# A minibinder for dihydropteroate synthase

The target, dihydropteroate synthase from Bacillaceae: MWGAKKEPEIAQVAAEKKVPIILMHNRNNKEYQHLIEDCITDLEESIDIARQAGVKKGDIIIDPGIGFAKTVEDNLQVMRNLEQFQSLDYPLLLGTSRKSLIGKTLELPVDQRDEATGATVIYGMMKGAQIVRVHNVAMTVRMTKMTDLLLRKGCDY

The starting binder, 81 residues long: RLLFDDVPGLYQTPAGYIIVLADYDEDAPADAEYVVTLFGVRPVEDAPEDADDAPLNRRFRTKAEAERFVDRFAEALRRLR

Modelled complex:
């Protein structure tokens, strides 16, 4: 009941253990002045906390937090503007797999969401996402291998 | 060929542009004693209350397996292009 987790504590442990840390956007409300700018500002605060605790730049991953503190419309806007998170200059993790964003927009039960998940993964890759967290790993590995080939010039197949 | 054949649920495309992480614990062994979370490797009984909401929450039977996952994930991150 009283086990509180705080970003400063997580960052101190990650720095001591020299392990990667994932900083995911979340907040206590869905009230945004400018959605994308506000998400970036919140992530910058998390980054500052981690860096001041001694976490090295190369150990930080950012995550826009699809499905956290966001309406369906907010999640769509974040997806459409993923490239703006590149200004933070950290690898971007995208976690969209089987989430309610898909279920509410396509009216699909959880076990029918993997194709749409794949679409969000490919779309996110085109906008700079480099880490994807998914349930159907085998499907996603095949899709990302193909997408890599399509996105890179000069690749021998 | 995928990188990291010795670590379940962690894959990297051959050119190193994309890392794929498993987002489920359905394959966790019933006797798992270690979990990888935002705090690195921990005994399962020391996991934070909200570990299930964490963007990384993988469980392993042995400390060595959990540490290998963390080491390979860090290596995959360094290889990103």
């Amino acid at each position: 009941m009283w086990g509180a987790k705080k970003e400063p504590e997580i960052a101190q442990v990650a720095a001591e253990k020299k392990v990667p840390i994932i900083l995911m956007h979340n907040r206590n409300n869905k009230e945004y002045q400018h959605l994308i700018e506000d998400c970036i500002t919140d992530l910058e605060e998390s980054i500052d906390i981690a860096r001041q605790a001694g976490v090295k730049k190369g150990d930080i991953i950012i995550d826009p937090g699809i499905g956290f503190a966001k309406t369906v419309e907010d999640n769509l806007q974040v997806m459409r503007n993923l490239e703006q998170f590149q200004s933070l200059d950290y690898p971007l993790l995208l976690g969209t797999s089987r989430k309610s964003l898909i279920g509410k927009t396509l009216e699909l039960p959880v076990d029918q969401r993997d194709e749409a998940t794949g679409a969000t993964v490919i779309y996110g890759m085109m906008k700079g996402a480099q880490i994807v967290r998914v349930h159907n790993v085998a499907m996603t590995v095949r899709m990302t291998k193909m997408t890599d080939l399509l996105l890179r010039k000069g690749c021998d197949y | 060929r995928l990188l990291f054949d010795d670590v379940p649920g962690l894959y990297q495309t051959p050119a190193g542009y994309i890392i794929v992480l498993a987002d489920y614990d359905e394959d966790a062994p019933a006797d798992a004693e270690y979990v990888v979370t935002l705090f690195g490797v921990r005994p399962v009984e020391d996991a934070p209350e909200d570990a299930d909401d964490a963007p990384l929450n993988r469980r392993f039977r042995t400390k060595a397996e959990a540490e290998r996952f963390v080491d390979r994930f860090a290596e995959a991150l360094r290889r990103l292009r």

The site combines the exposed edge of a target β-strand (I131 to V134), a neighbouring helix (V137 to D148) and a nonpolar patch around target P20, I22 and I61. The binder pairs its second strand with that edge and lays its helix and loops across the patch.

All structures here are computed, and every effect on binding is judged from scoring those models, with nothing measured. Each mutant is built from and compared with the reference, the best design so far. Mutations always refer to the binder.

## The strand edge and its flanking loops

What does L2->M/L38->I/L56->E do to the starting design? The mutant is predicted to bind more weakly. I38 rests against target I22 as leucine did, but M2 gives up a faint contact with target V141, and E56 no longer grazes I22. The binder shifts, and its D23 loses a salt bridge to target R133. A charge beside the nonpolar I22 may contribute.

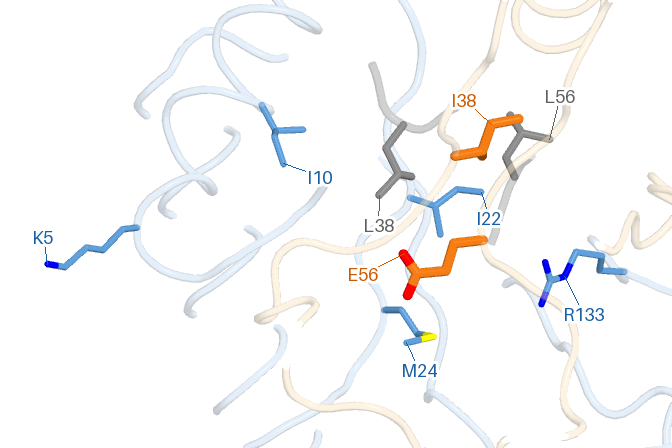
L38->I and L56->E near target I22, M24 and R133, with old side chains gray, new ones orange and target residues blue. Throughout, dashed lines are the polar contacts of just the one model drawn; some don't hold up in repeat predictions, and the text doesn't count them.

How does A22->L/R81->L fare? It is expected to be a much weaker binder. Binder A22, just past the pairing strand, lightly touches target R133, V134 and V137, while the terminal R81 brushes target Q130. The mutant has no reliable docked position, so crowding by L22 is only a guess.

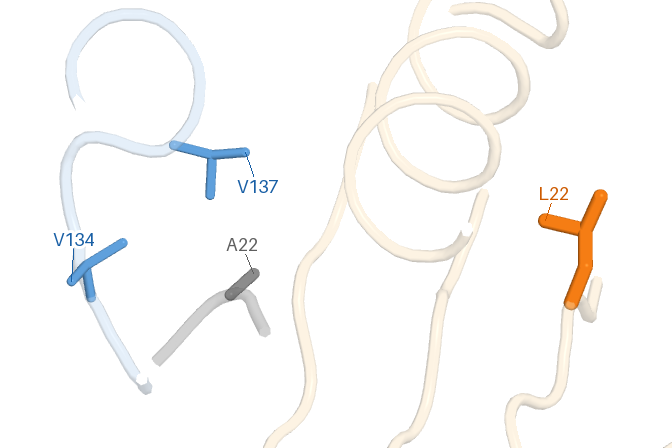
A22->L, overlaid on the reference pose, beside target V134 and V137.

What follows from the aromatic substitutions L21->Y/A22->F/L77->F? The result is inferior by the score. In the reference, binder L21 lies against target I131 and R133 and makes backbone hydrogen bonds to V132 and V134. The helix residue L77 fits among target P20, D59, I61 and P91. The rings may be too bulky here, but the mutant's placement is too uncertain to tell.

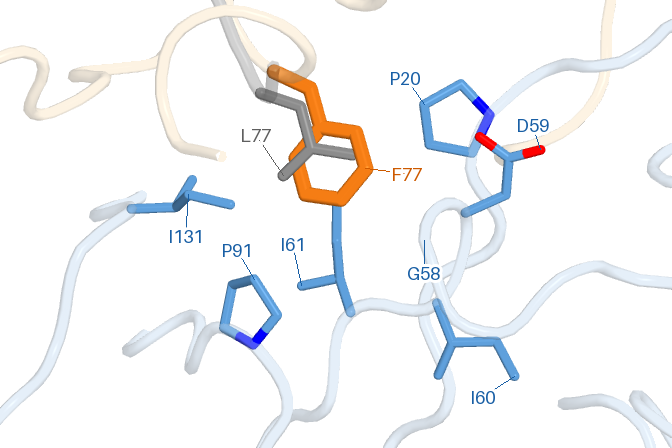
L77->F among target P20, D59, I61 and P91.

Do the conservative mutations D23->E/F73->Y matter? Together they are predicted to be severely damaging. Binder D23 forms a salt bridge with target R133 and a backbone bond with V134, while F73 covers target P20 and I61. A longer acid could misalign the bridge, and a hydroxyl could be costly to bury, though no dependable model emerges to check either idea.

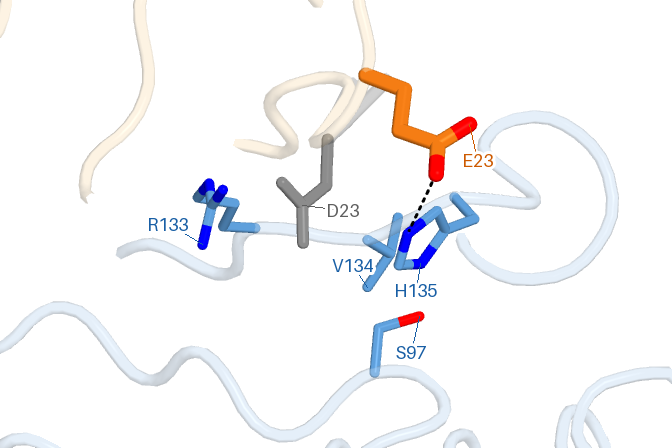
D23->E beside target R133, V134 and H135.

What happens with the two asparagines of I18->N/L38->N? This mutant is predicted to bind far more tightly and becomes the reference. On the pairing strand, N18 trades nonpolar contact with target M125, Q130 and T144 for a hydrogen bond to D148, while binder T13 loses its own bond to that residue. In the loop, N38 still meets target I22, adds I21 and hydrogen-bonds to the I22 backbone. Amides suit such exposed polar groups, and either new bond could underlie the gain.

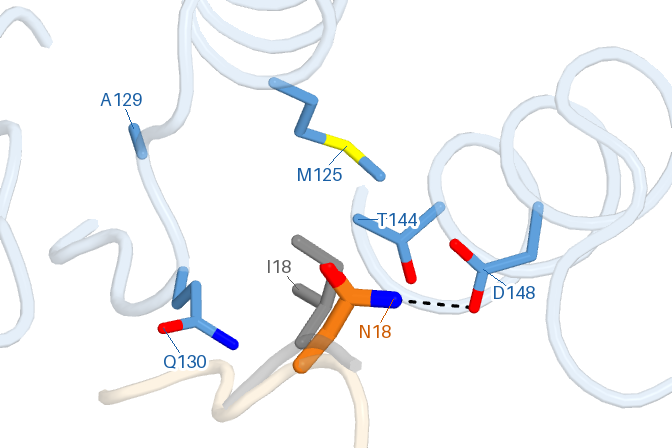
I18->N near target M125, Q130, T144 and D148.

## The nonpolar patch and the rim

What comes of T37->S/G40->I? It is expected to be a stronger binder, and both mutations are carried forward. Neither threonine nor serine at 37 holds a steady target contact. Position 40, in the fourth strand, goes from no contact to lying against target I10 and V13, and binder T13 regains its bond to D148. Covering those nonpolar helix residues is the likeliest benefit, although I40 is not tested alone.

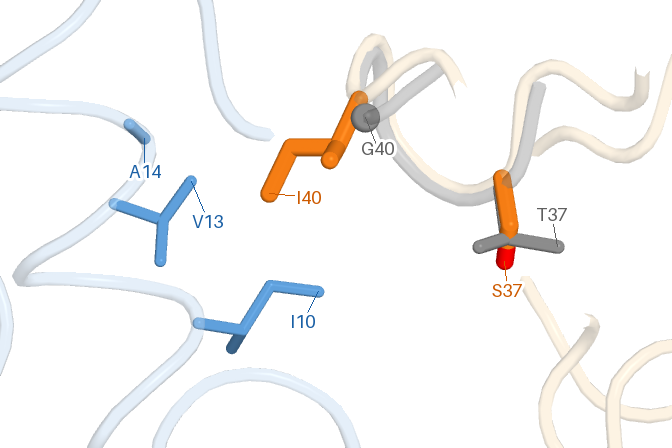
G40->I and T37->S, with target I10, V13 and A14.

How does Y11->K/D25->S/R81->Y compare? It is inferior by the score. In the first strand, K11 keeps the tyrosine's contact with target V141 but loses V137, and S25 drops a slight touch on target H135. Y81 exchanges a backbone bond to target Q130 for bonds to the K57 and I60 backbone and contact with G58 and P91. These additions apparently fail to offset the losses, which include binder F73 leaving target P20.

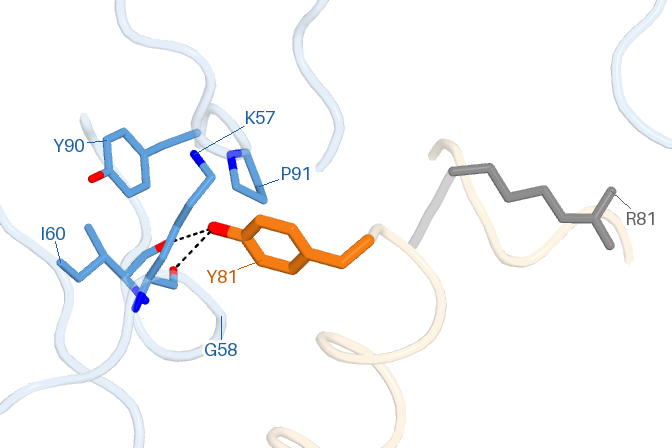
R81->Y near target K57, G58, I60 and P91, with the old binder overlaid on the new pose.

What is the effect of D50->E/P55->I/V70->F? Much weaker binding is predicted. In the long loop, E50 loses the aspartate's salt bridge to target K6. I55 keeps the backbone bond to target R133 but not proline's fit against I22 and M24. F70 touches target V19, just as valine did, while binder F73 and L77 part from target P20 and D59 respectively. Proline may have shaped the loop, and the larger ring may displace the helix.

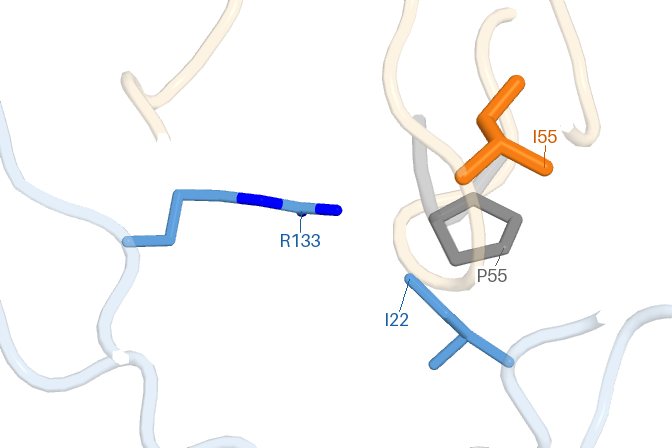
P55->I beside target I22 and R133, with the old binder overlaid on the new pose.

And L21->K/F39->M/A74->L? The combination is predicted to be highly damaging. In the reference, binder L21 lies against target R133, F39 spans target V19, P20 and I22, and A74 sits against P20. The mutant cannot be placed with confidence. Lysine beside arginine, a lost ring and crowding at P20 are all plausible causes.

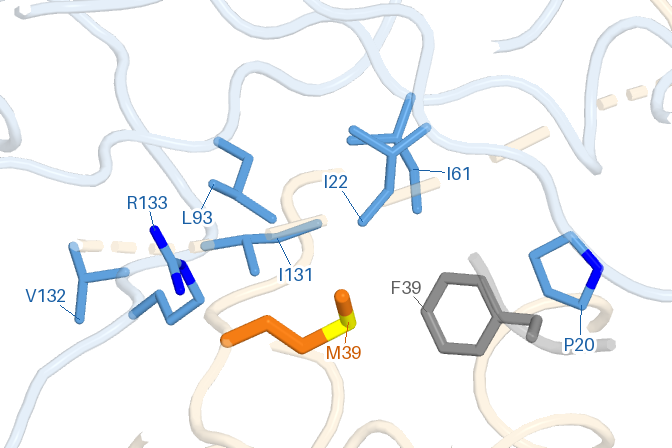
F39->M, overlaid on the reference pose, near target P20, I22 and I61.

How does the binder's helix respond to F73->S/L77->M? The mutant is expected to be a far weaker binder. S73 loses the ring's contacts with target P20 and I61, and M77 keeps P20 but lets go of D59, I61 and P91. The binder moves, detaching its N38 from target I21 and I22. This suggests that nonpolar bulk on the helix helps position the loop as well.

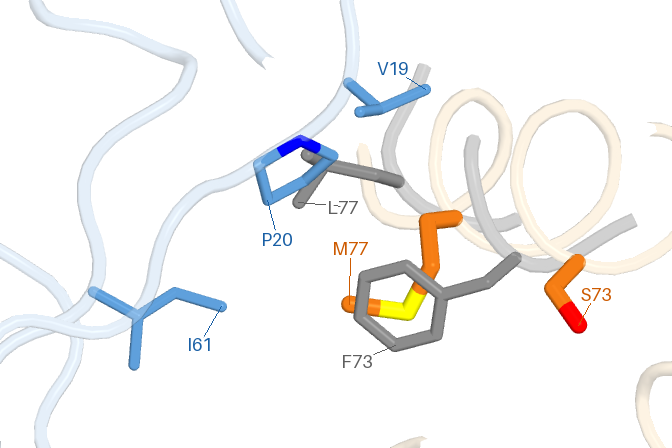
F73->S and L77->M near target V19, P20 and I61, with the old binder overlaid on the new pose.

What about polar side chains at two leucine and phenylalanine positions, in L21->Q/F73->E? They are predicted to weaken binding greatly, and no trustworthy complex results. Binder L21 had bordered target R133, and F73 had covered P20 and I61. Polar groups are costly to shield from water, which could explain the outcome. All three replacements at each position fare poorly in the predictions, though always alongside other mutations.

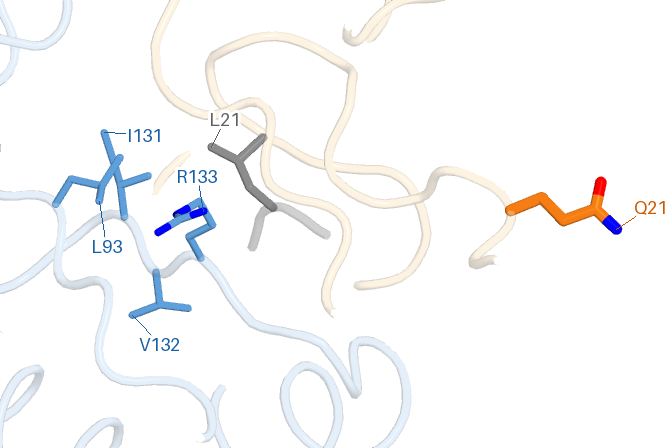
L21->Q, overlaid on the reference pose, beside target I131, V132 and R133.

## The region around target D148

Where does Y17->N/N38->G lead? It leads to weaker predicted binding. N17, at the start of the pairing strand, keeps contact with target K153 and adds a bond to its backbone. G38 forfeits the hydrogen bond and contacts at target I21 and I22, only skimming P20. That loss may outweigh the gains, which include a salt bridge from binder E26 to target R98.

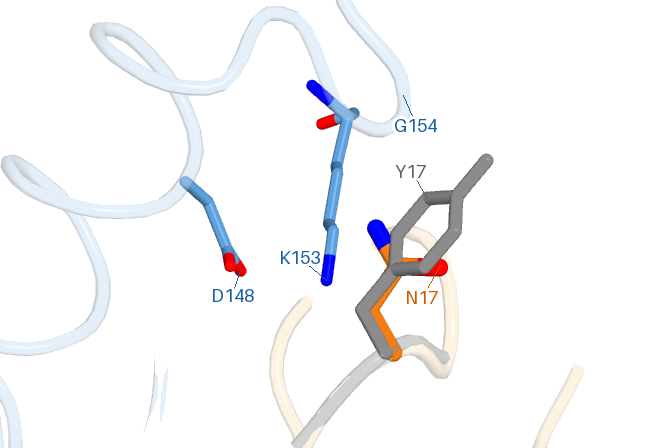
Y17->N near target D148, K153 and G154.

What does Y17->R/N18->I/R42->Y bring? It is superior by the score and becomes the reference. Where tyrosine touched target K153, R17 lies along M125 and T144, hydrogen-bonds to the A129 backbone and forms a salt bridge with D148, despite the nearby positive charge of K153. I18 gives up asparagine's bond to D148 and takes over from binder I19, pairing with the target Q130 and V132 backbone and touching I131. Position 42 has no steady contact before or after.

The strand has thus slid by one residue, so restoring isoleucine does not restore its original role. Arginine probably suits the vacated spot because its long stem covers nonpolar surface while its tip meets the acid.

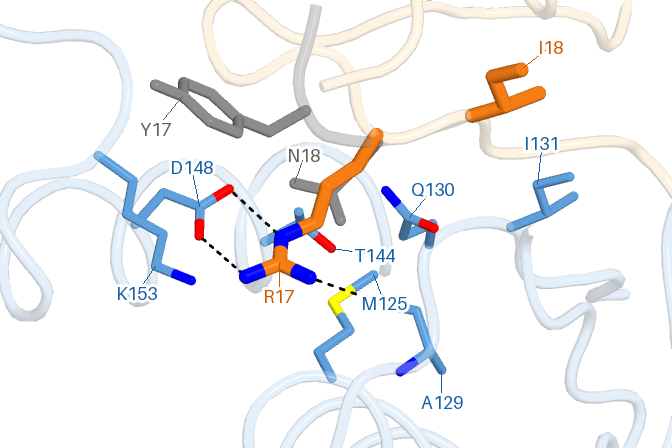
Y17->R and N18->I among target M125, A129, Q130, I131, T144, D148 and K153.

## The turn and the outer surface

Does A15->G/A47->L/N57->S change matters? It is predicted to be tolerated, with no clear gain, so the reference stays. In the turn before the pairing strand, alanine rests on target D148 and K153, whereas glycine only grazes them and G154. Binder R17 adds a bond to the target M125 backbone, perhaps compensating. Positions 47 and 57 make no steady target contact.

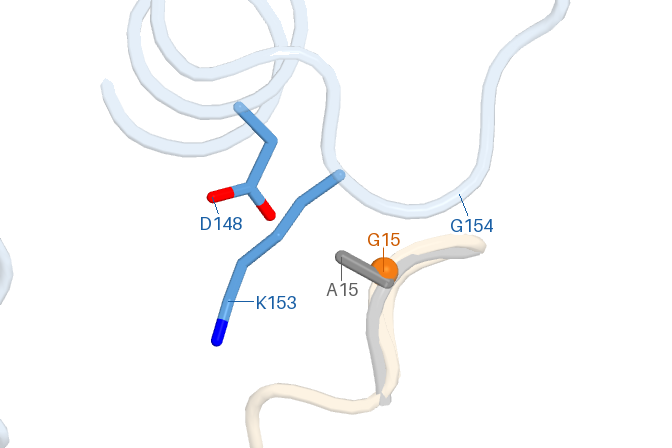
A15->G beside target D148, K153 and G154.

How about L3->D/A15->G? Predicted binding is about the same. G15 again loosens its contact with target D148 and K153, and binder R17 again bonds to target M125. Position 3 has no lasting contact as leucine or aspartate, which may be why the new charge matters little.

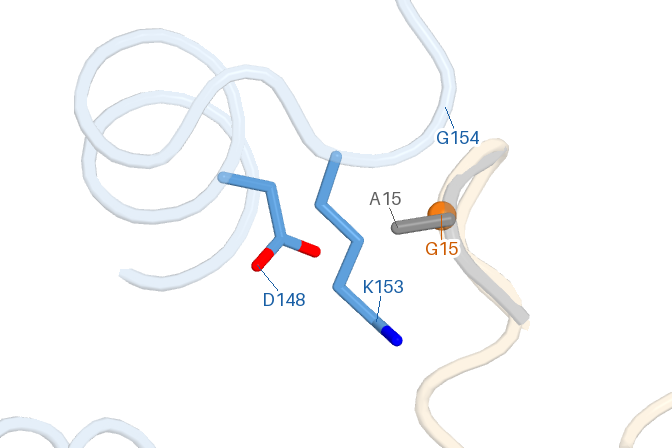
A15->G in this mutant, near target D148, K153 and G154.

What does A28->P/K63->E do? The mutant is level with the reference by the score. Neither loop position 28 nor helix position 63 engages the target, consistent with the small effect of adding a proline and reversing a charge.

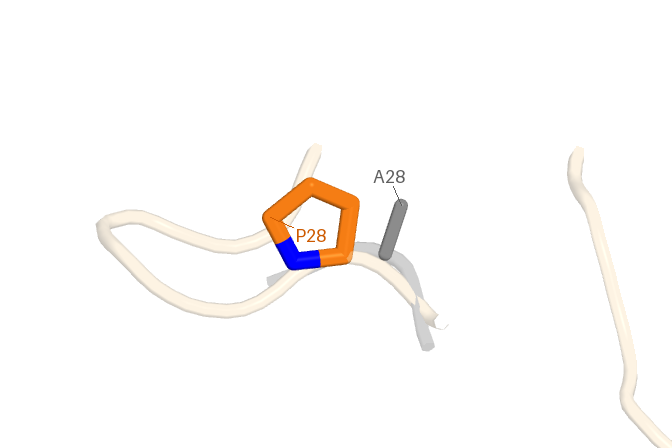
A28->P, with no target residue close enough to be drawn.

What if two of these mutations are paired, as A15->G/K63->E? The expected binding strength hardly moves. E63 stays clear of the target, and G15 repeats its lighter touch on target D148 and K153, accompanied by the bond from binder R17 to target M125.

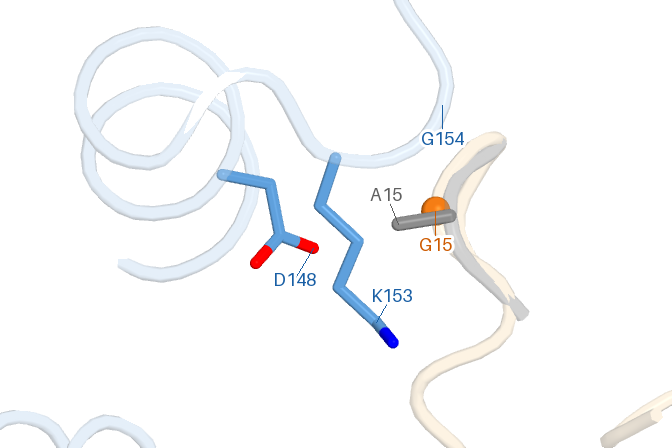
A15->G from this pair, with target D148, K153 and G154.

And the pairing A15->G/A47->L? It too is predicted to be neutral. L47 finds no target partner, while G15 and binder R17 behave as before. The alanine methyl at 15 appears dispensable.

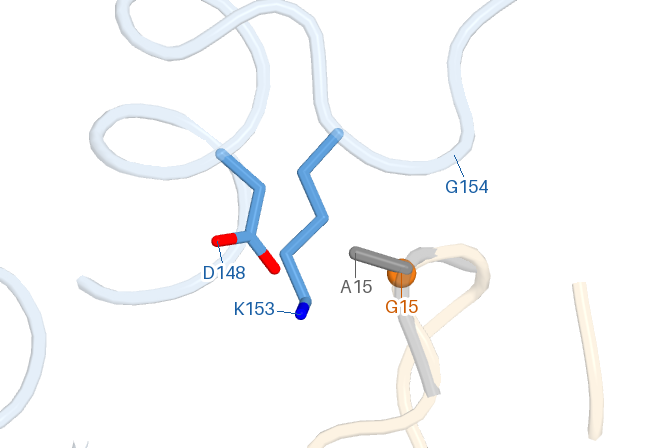
A15->G next to target D148, K153 and G154.

## What this target wants

The best design combines I18->N/L38->N, T37->S/G40->I and Y17->R/N18->I/R42->Y, which returns position 18 to isoleucine. It has a confidently modelled interface and is predicted to bind far more tightly than the start.

Its sequence: RLLFDDVPGLYQTPAGRIIVLADYDEDAPADAEYVVSNFIVYPVEDAPEDADDAPLNRRFRTKAEAERFVDRFAEALRRLR

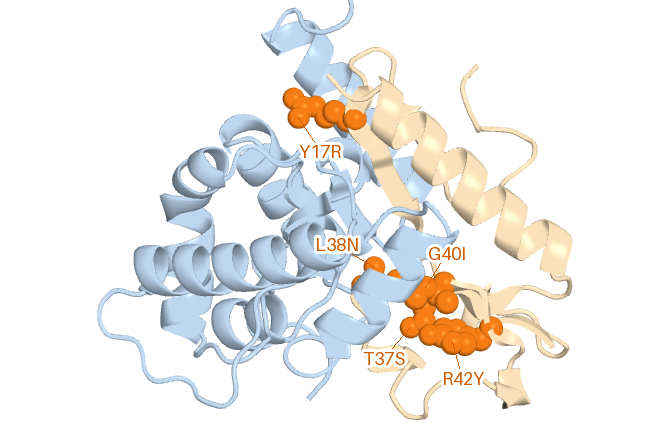
The whole final complex, with the target pale blue, the binder pale orange and side chains that differ from the start as orange spheres.

The predictions favor a binder that extends the target's sheet. Here binder I18, V20 and A22 pair their backbones with target Q130, V132 and V134, while nonpolar I19 and L21 face the helix and loop from H135 to T144. Target D148 suits a hydrogen-bond donor, best supplied in this design by R17.

On the other flank, the models favor an amide at binder 38 for the target I22 backbone, and nonpolar side chains at 39, 40 and 77 to cover target V13, V19, P20, I22 and I61. Binder P55 against target I22 and M24, and D50 opposite target K6, appear worth keeping. So does F73, although it makes no steady target contact in the final model.

Mutants with polar groups at binder 21 or 73, extra bulk at 22, 70 or 74, or glycine at 38 all have weaker predicted binding. These warnings come from combined mutations, mostly made before the strand shifted, so they are provisional. Binder positions 3, 15, 28, 47, 57 and 63 accept the substitutions tried with little predicted effect.